**Scientist:** The target is a poly(A) polymerase from Lachnospiraceae, or possibly one domain of it, and the binder is a nanobody.

Target: MKLKKNINVQAFLETVKKCDGNVYFKTIEGDQLNLKSLLSQYILVSIIENRELIRNGIIEYSMEADAPMLAQFLE

Starting nanobody: DVQLVESGGGLVQPGGSLRLSCAASGFTSRIRYSGWFRQAPGKEREFIGAIRVSSGRTFYAVSVKGRFTISRDNSKNTLYLQMNSLRPEDTAVYYCAATVVVNEETGPSEDYWGQGTLVTVSS

In silico complex, binder last:
């Protein structure tokens, strides 16, 4: 699943903090960034500000119970 | 596992320069990104910048853009932070971080952190 085009990034990352499982951003190059970790969060923010890679990146989550909270940010 | 050790911190006068190093050991071929954070007393850990190991692409926080430069020597598995035009507000413990994957093609990454090196900017 992909991030919606015009999300509030801060709200998304705060929601990720509330998830029980891990939430990953998979780049087109195959890097799987764990958004629970601080360095990976800032890398995602930088990618979003560049706009080039967000359209090709995929969000993955390890717990299906987290899906309802994340749904508002995904397409 | 990966181990990260920062060095190069110390006391420097305002307007001065300092170069920090972060030596990586262990499974260093699994490092995908590495970067710098800092933490001043009583404040949250602040992102400085990062580099993607395979491409050399760099990312910087606005607060340090133009003053700090991140580079990496891949043959030595060493990350550098060149800090110029230092200000008292740059006083902090500086931390090295890396994203590390379980395998080189796919798989989750995790952050590894060094112990930090103190930089004090004061006359």
């Amino acid at each position: 699943m992909k991030l919606k085009k015009n999300i509030n990034v801060q709200a998304f990352l705060e929601t990720v903090k509330k998830c029980d499982g891990n939430v990953y951003f998979k780049t087109i190059e195959g890097d799987q960034l764990n958004l629970k970790s601080l360095l990976s969060q800032y890398i995602l923010v930088s990618i979003i500000e560049n706009r080039e890679l967000i359209r090709n990146g995929i969000i993955e989550y390890s717990m299906e119970a987290d899906a309802p909270m994340l749904a508002q940010f995904l397409e | 596992d990966v181990q990260l050790v920062e060095s190069g911190g110390g006391l420097v006068q305002p307007g001065g320069s300092l170069r920090l190093s972060c030596a990586a050991s262990g499974f260093t071929s699994r490092i995908r990104y590495s970067g710098w954070f800092r933490q001043a007393p009583g404040k949250e850990r602040e992102f400085i910048g990062a580099i993607r190991v395979s491409s050399g692409r760099t990312f910087y926080a606005v607060s340090v853009k133009g003053r700090f430069t991140i580079s990496r020597d891949n043959s030595k598995n060493t990350l550098y932070l060149q800090m110029n035009s230092l200000r008292p507000e740059d006083t902090a413990v500086y931390y090295c971080a890396a994203t590390v994957v379980v395998n080189e093609e796919t798989g989750p990454s995790e952050d590894y952190w060094g112990q930090g090196t103190l930089v004090t900017v004061s006359s």

Where is the site?

**Colleague:** It spans a helical stretch from target Leu38 to Asn50, a strand from Gly30 to Asn34, and nearby residues including Asn22 and Ser37. All complexes here are modelled, so the outcomes are predictions rather than measurements. Numbering is sequential, following no antibody scheme.

**Scientist:** What does R52Y in CDR2 do in the first round?

**Colleague:** It scores above the start and becomes the current lead. Arginine's salt bridge to target Asp31 gives way to a tyrosine that lies against Asp31 and Leu33 and hydrogen-bonds to the Gln32 backbone. The pose shifts too, so the gain may not be purely local.

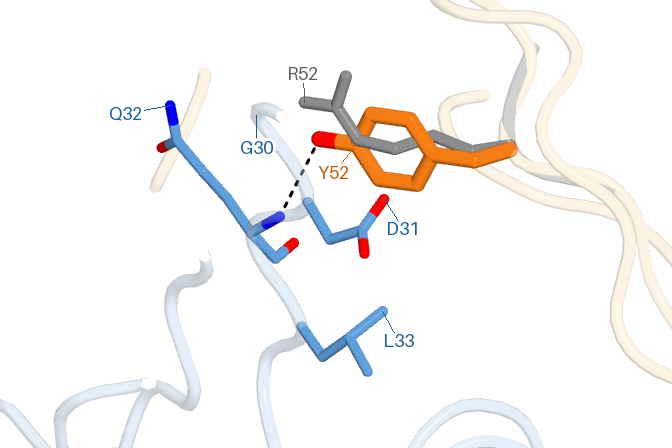
R52Y beside target Asp31, Gln32 and Leu33 (blue), with the old side chain (gray) overlaid on the new pose and side chain (orange). The close-ups each come from a single predicted structure, whose polar contacts are dashed; the text follows the consensus of the predictions, so the two can differ.

**Scientist:** And T99I in CDR3?

**Colleague:** Predicted affinity falls. Isoleucine touches target Leu39 and Ser40 but cannot keep threonine's hydrogen bond to Ser37, which seems to be worth more.

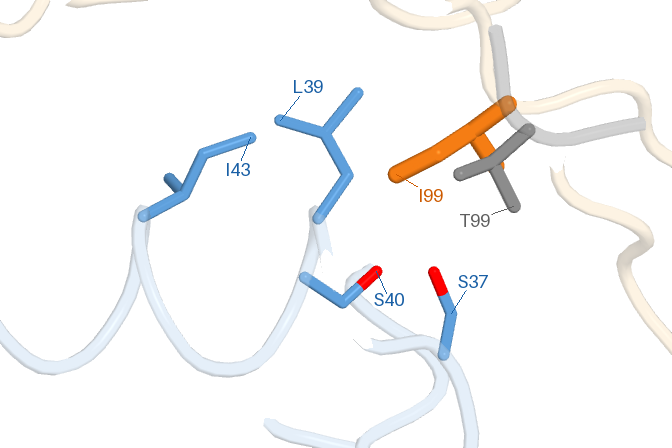
T99I with target Ser37, Leu39 and Ser40.

**Scientist:** What about G35W in CDR1?

**Colleague:** It scores far below the current lead. Glycine only grazes target Leu39, while tryptophan presses against Leu39 and Ile43. The pose shifts and binder Tyr33 loses its bond to the target Asn34 backbone, suggesting too little room for the ring.

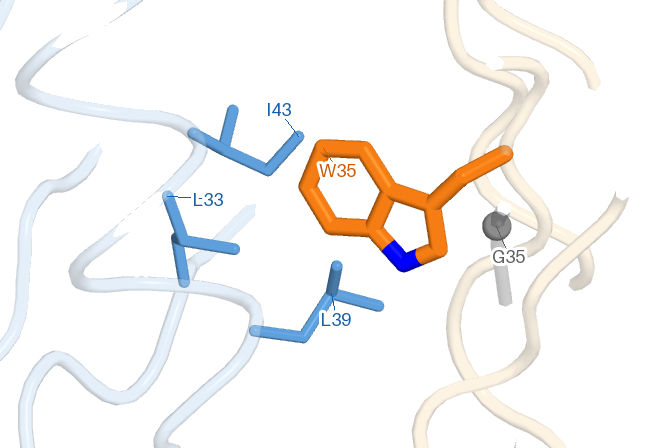
G35W with target Leu33, Leu39 and Ile43.

**Scientist:** How do P108D and S109V fare together in CDR3?

**Colleague:** Predicted affinity rises, and both join R52Y in the current lead. Aspartate hydrogen-bonds to target Asn22, which proline hardly reaches, and the backbone of binder Thr106 bonds there too. Valine gives up serine's hydrogen bond to target Asn34 but rests against both Asn34 and Ser37. Neither mutation can be credited alone.

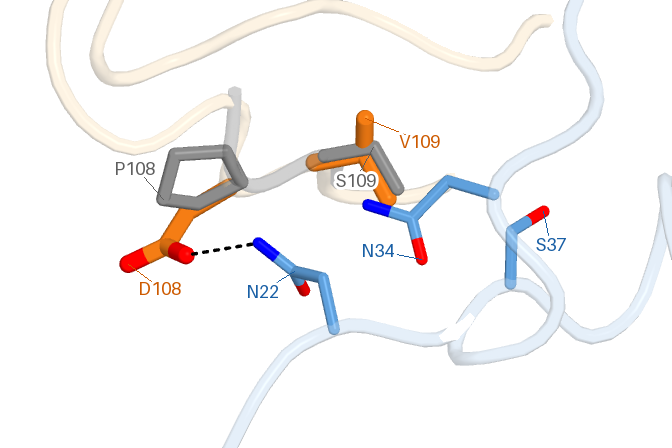
P108D and S109V with target Asn22, Asn34 and Ser37.

**Scientist:** What about G107K with D111V, in the same loop?

**Colleague:** The pair is predicted to be very harmful. Lysine keeps glycine's backbone bond to target Asn34, but valine loses aspartate's hydrogen bonds to target Ser37 and the Leu38 backbone. Aspartate suits the exposed amides at the start of a helix, so its loss is a plausible cause, though lysine may contribute.

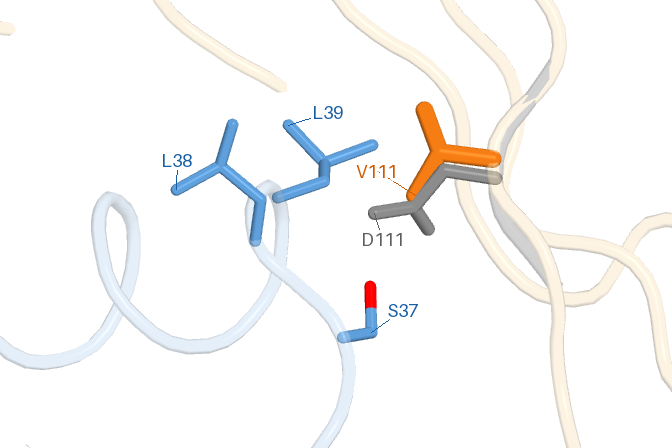
D111V with target Ser37, Leu38 and Leu39.

**Scientist:** And Y52M with S55I in CDR2?

**Colleague:** They score level with the current lead, which stays. Methionine covers target Asp31 to Leu33 as tyrosine does, without the backbone bond, and isoleucine replaces serine's hydrogen bond to Asp31 with simple contact. Binder Tyr33 picks up the target Gln32 backbone, perhaps compensating.

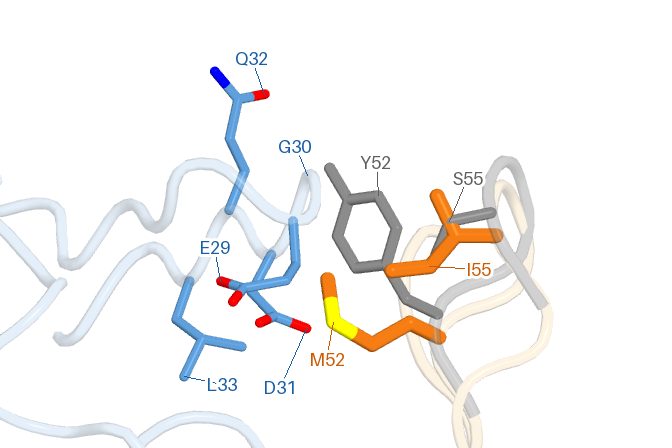
Y52M and S55I with target Asp31, Gln32 and Leu33.

**Scientist:** What does A97L do in CDR3?

**Colleague:** It is predicted to be harmless, but isn't kept. Leucine settles against target Leu39, which alanine only brushes, for no apparent gain.

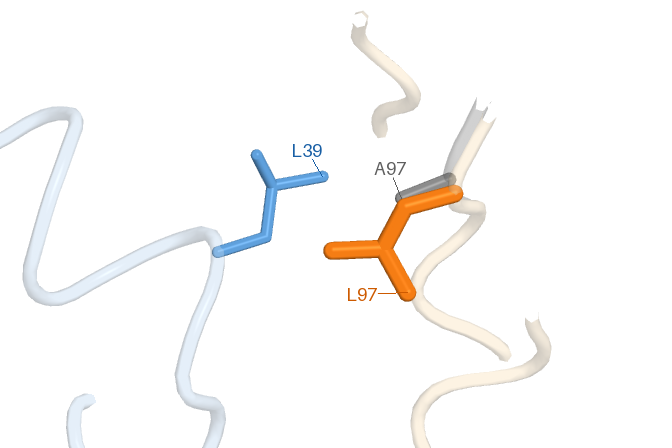
A97L with target Leu39.

**Scientist:** And Y33T in CDR1?

**Colleague:** Predicted affinity holds steady, and tyrosine stays. It touches target Leu33, Leu39, Ser40 and Ile43 and bonds to the Asn34 backbone, whereas threonine retains only Ile43. The contacts don't explain this tolerance.

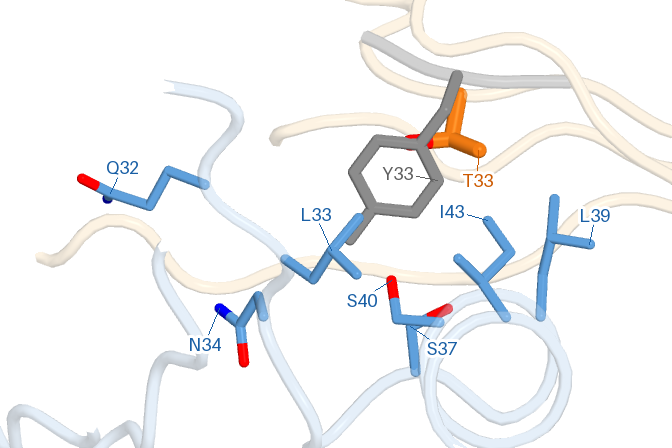
Y33T with target Leu33, Asn34, Leu39, Ser40 and Ile43.

**Scientist:** How about F59S in CDR2?

**Colleague:** It scores about the same and isn't adopted. Phenylalanine leans on target Ile43 and Ile47, while serine scarcely reaches the target, so that hydrophobic contact appears dispensable.

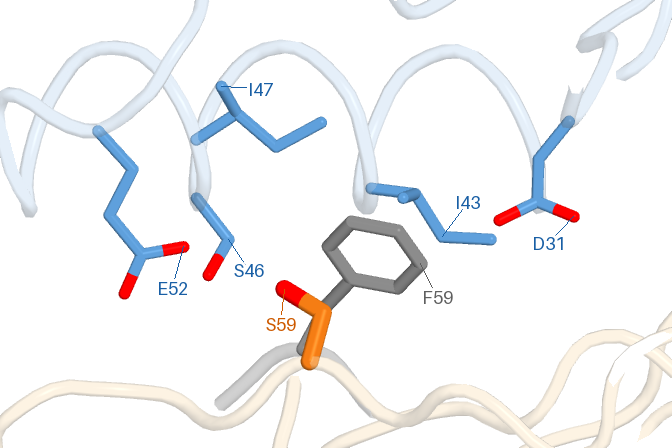
F59S with target Ile43, Ser46 and Ile47.

**Scientist:** What happens with T99L in CDR3?

**Colleague:** It scores below the current lead. Leucine touches target Ser37 but cannot hydrogen-bond to it, and binder Tyr52 and Ser55 lose their bonds to the target strand. As with isoleucine, the missing hydroxyl is a likely reason.

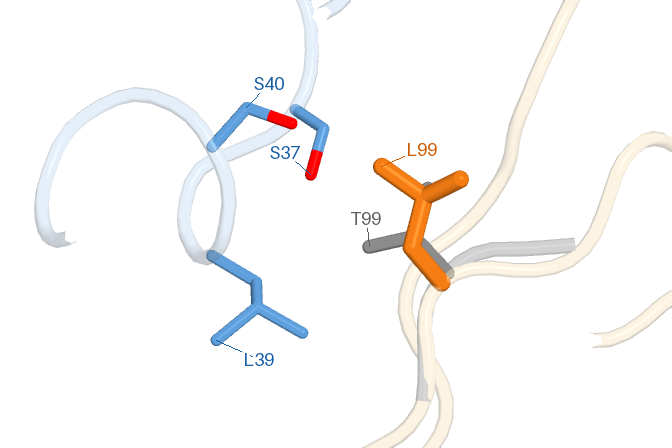
T99L with target Ser37, Leu39 and Ser40.

**Scientist:** And T99V with V109Q, both in CDR3?

**Colleague:** Predicted affinity falls sharply. Binder Val99 has threonine's shape, but meets target Leu39 instead of bonding to Ser37. Binder Gln109 keeps contact with target Asn34 and loses Ser37. Both thus withdraw from the same serine, though their effects can't be separated.

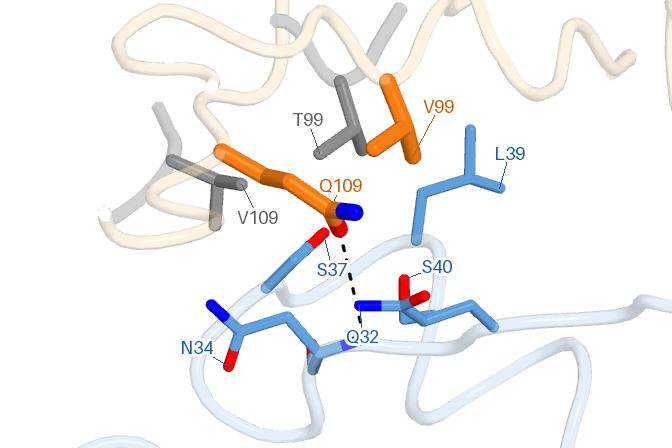
T99V and V109Q with target Asn34, Ser37 and Leu39.

**Scientist:** What about V109E by itself?

**Colleague:** It is predicted to be harmful. Glutamate stays against target Asn34 but loses valine's contact with Ser37, and binder Asp111 also sits less closely against that serine. A compact side chain may fit better here than a long, charged one.

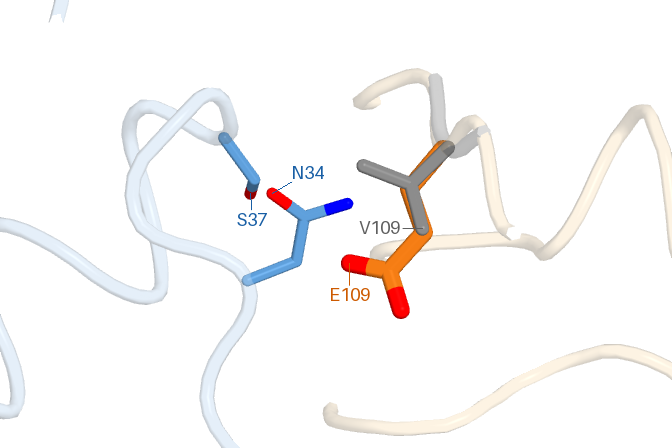
V109E with target Asn34 and Ser37.

**Scientist:** How does S55R in CDR2 fare?

**Colleague:** Predicted affinity is essentially unchanged, so serine stays. Arginine rests on target Gly30 in place of serine's hydrogen bond to Asp31, and forms no salt bridge despite the acidic neighbours.

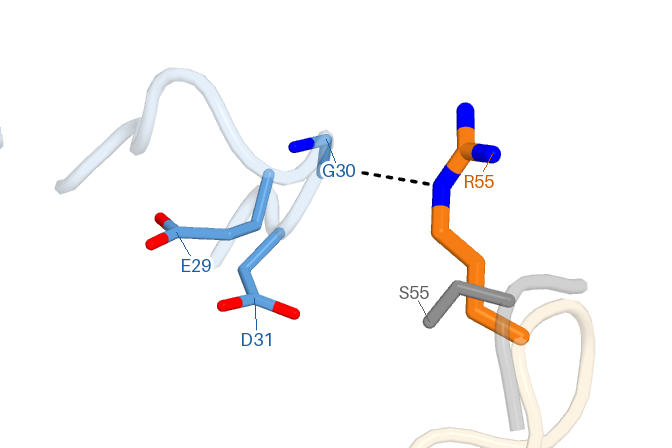
S55R with target Glu29, Gly30 and Asp31.

**Scientist:** And Y52F with S55G in that loop?

**Colleague:** The pair is predicted to be harmless, and the current lead stands. Phenylalanine still lies against target Asp31 and Leu33 without bonding to the Gln32 backbone, while glycine makes no lasting contact. Neither hydroxyl seems essential.

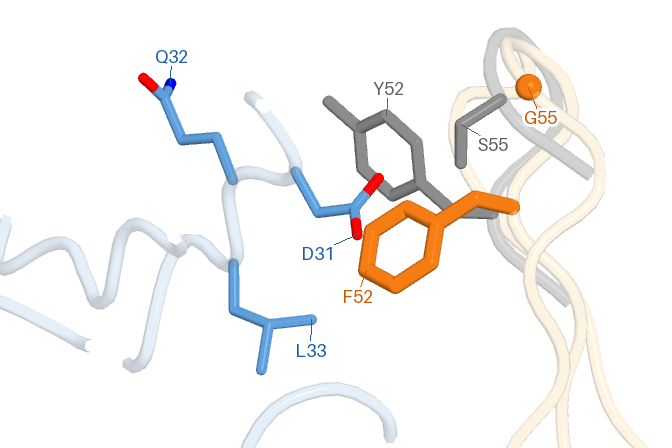
Y52F and S55G with target Asp31, Gln32 and Leu33.

**Scientist:** What does D111H do in CDR3?

**Colleague:** Predicted affinity falls. Histidine touches target Leu39 but forfeits the hydrogen bonds to Ser37 and the Leu38 backbone. This round isolates the position, supporting the idea that aspartate caps the helix.

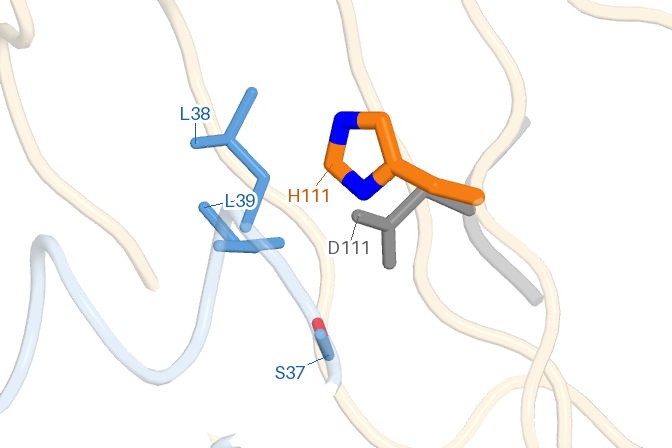
D111H with target Ser37, Leu38 and Leu39.

**Scientist:** And F59I in CDR2?

**Colleague:** It scores on a par with the current lead and isn't kept. Contact moves from target Ile43 and Ile47 to Ser46 and Ile47, again suggesting a permissive position.

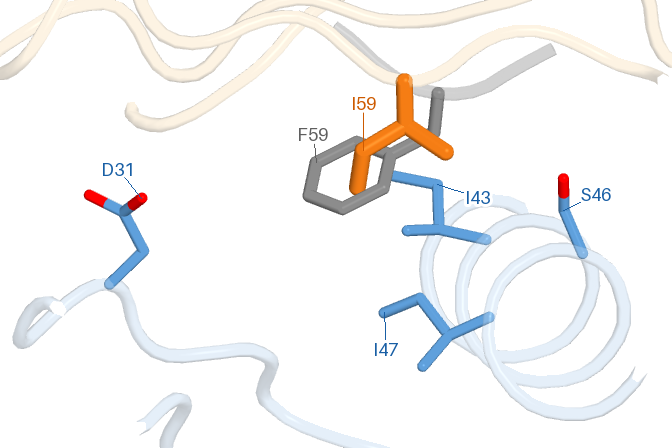
F59I with target Ile43, Ser46 and Ile47.

**Scientist:** What about S34H with G35V in CDR1?

**Colleague:** They score below the current lead. Both original residues skim target Leu39. Histidine finds no stable contact, while valine sits against that leucine and binder Tyr33 loses touch with it. Crowding would fit the tryptophan result, but histidine could share the blame.

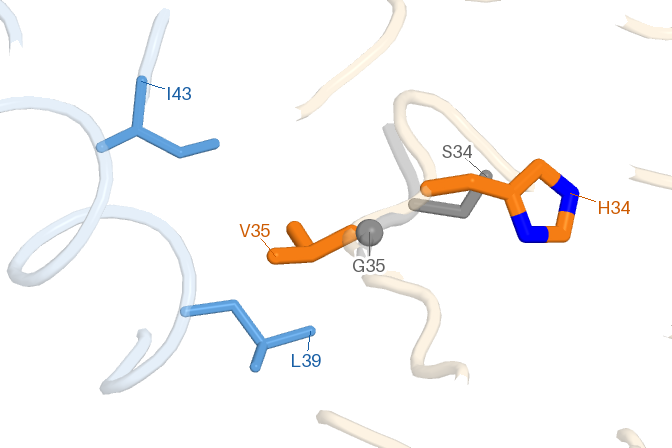
S34H and G35V with target Leu39 and Ile43.

**Scientist:** How does Y52R in CDR2 fare?

**Colleague:** It is predicted to be helpful and enters the current lead. Tyrosine's bond to the target Gln32 backbone is exchanged for arginine's bonds to the Glu29 and Gly30 backbones, with contact at Gly30 and Asp31. Binder Tyr33 takes over the bond to target Gln32. This reverses the first round, so the preferred residue apparently depends on context, perhaps through a pose altered by the CDR3 mutations.

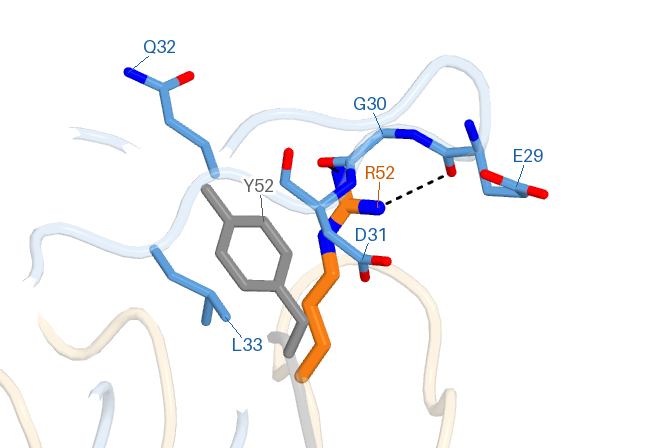
Y52R with target Glu29, Gly30, Asp31 and Gln32.

**Scientist:** Which design is best overall?

**Colleague:** That one, which scores far above the start and has a confidently predicted interface. With binder Arg52 restored, it carries only P108D and S109V.

Final nanobody: DVQLVESGGGLVQPGGSLRLSCAASGFTSRIRYSGWFRQAPGKEREFIGAIRVSSGRTFYAVSVKGRFTISRDNSKNTLYLQMNSLRPEDTAVYYCAATVVVNEETGDVEDYWGQGTLVTVSS

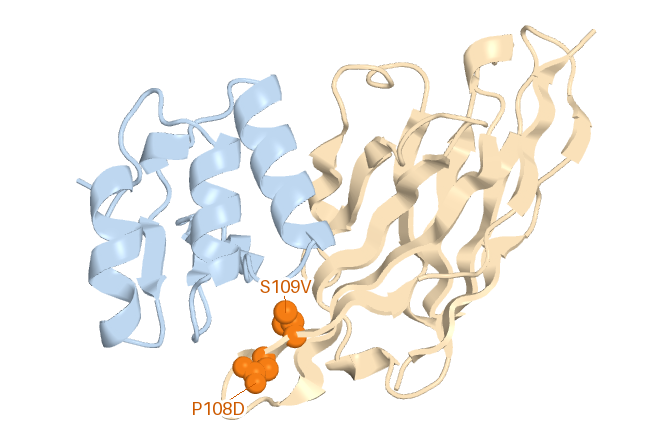
The final complex, with the target pale blue, the binder pale orange and the side chains changed by P108D and S109V as orange spheres.

**Scientist:** So what does this target want from a binder?

**Colleague:** The predictions favor precise polar contacts from CDR3: a hydroxyl at binder position 99 for target Ser37, and aspartate at binder position 111 for that serine and the start of the helix. They also favor binder Asp108 and Val109 as a pair, facing target Asn22, Asn34 and Ser37. With that pair present, arginine is preferred at binder position 52, reaching the target Glu29 and Gly30 backbones.

The binder's framework Phe37 and Phe47 cover the target helix around Tyr42, though neither is varied. Binder positions 33, 55, 59 and 97 tolerate the substitutions tried. The predictions argue against bulk at binder Gly35, long polar side chains at position 109, and trading the hydrogen bonds around target Ser37 for hydrophobic contact.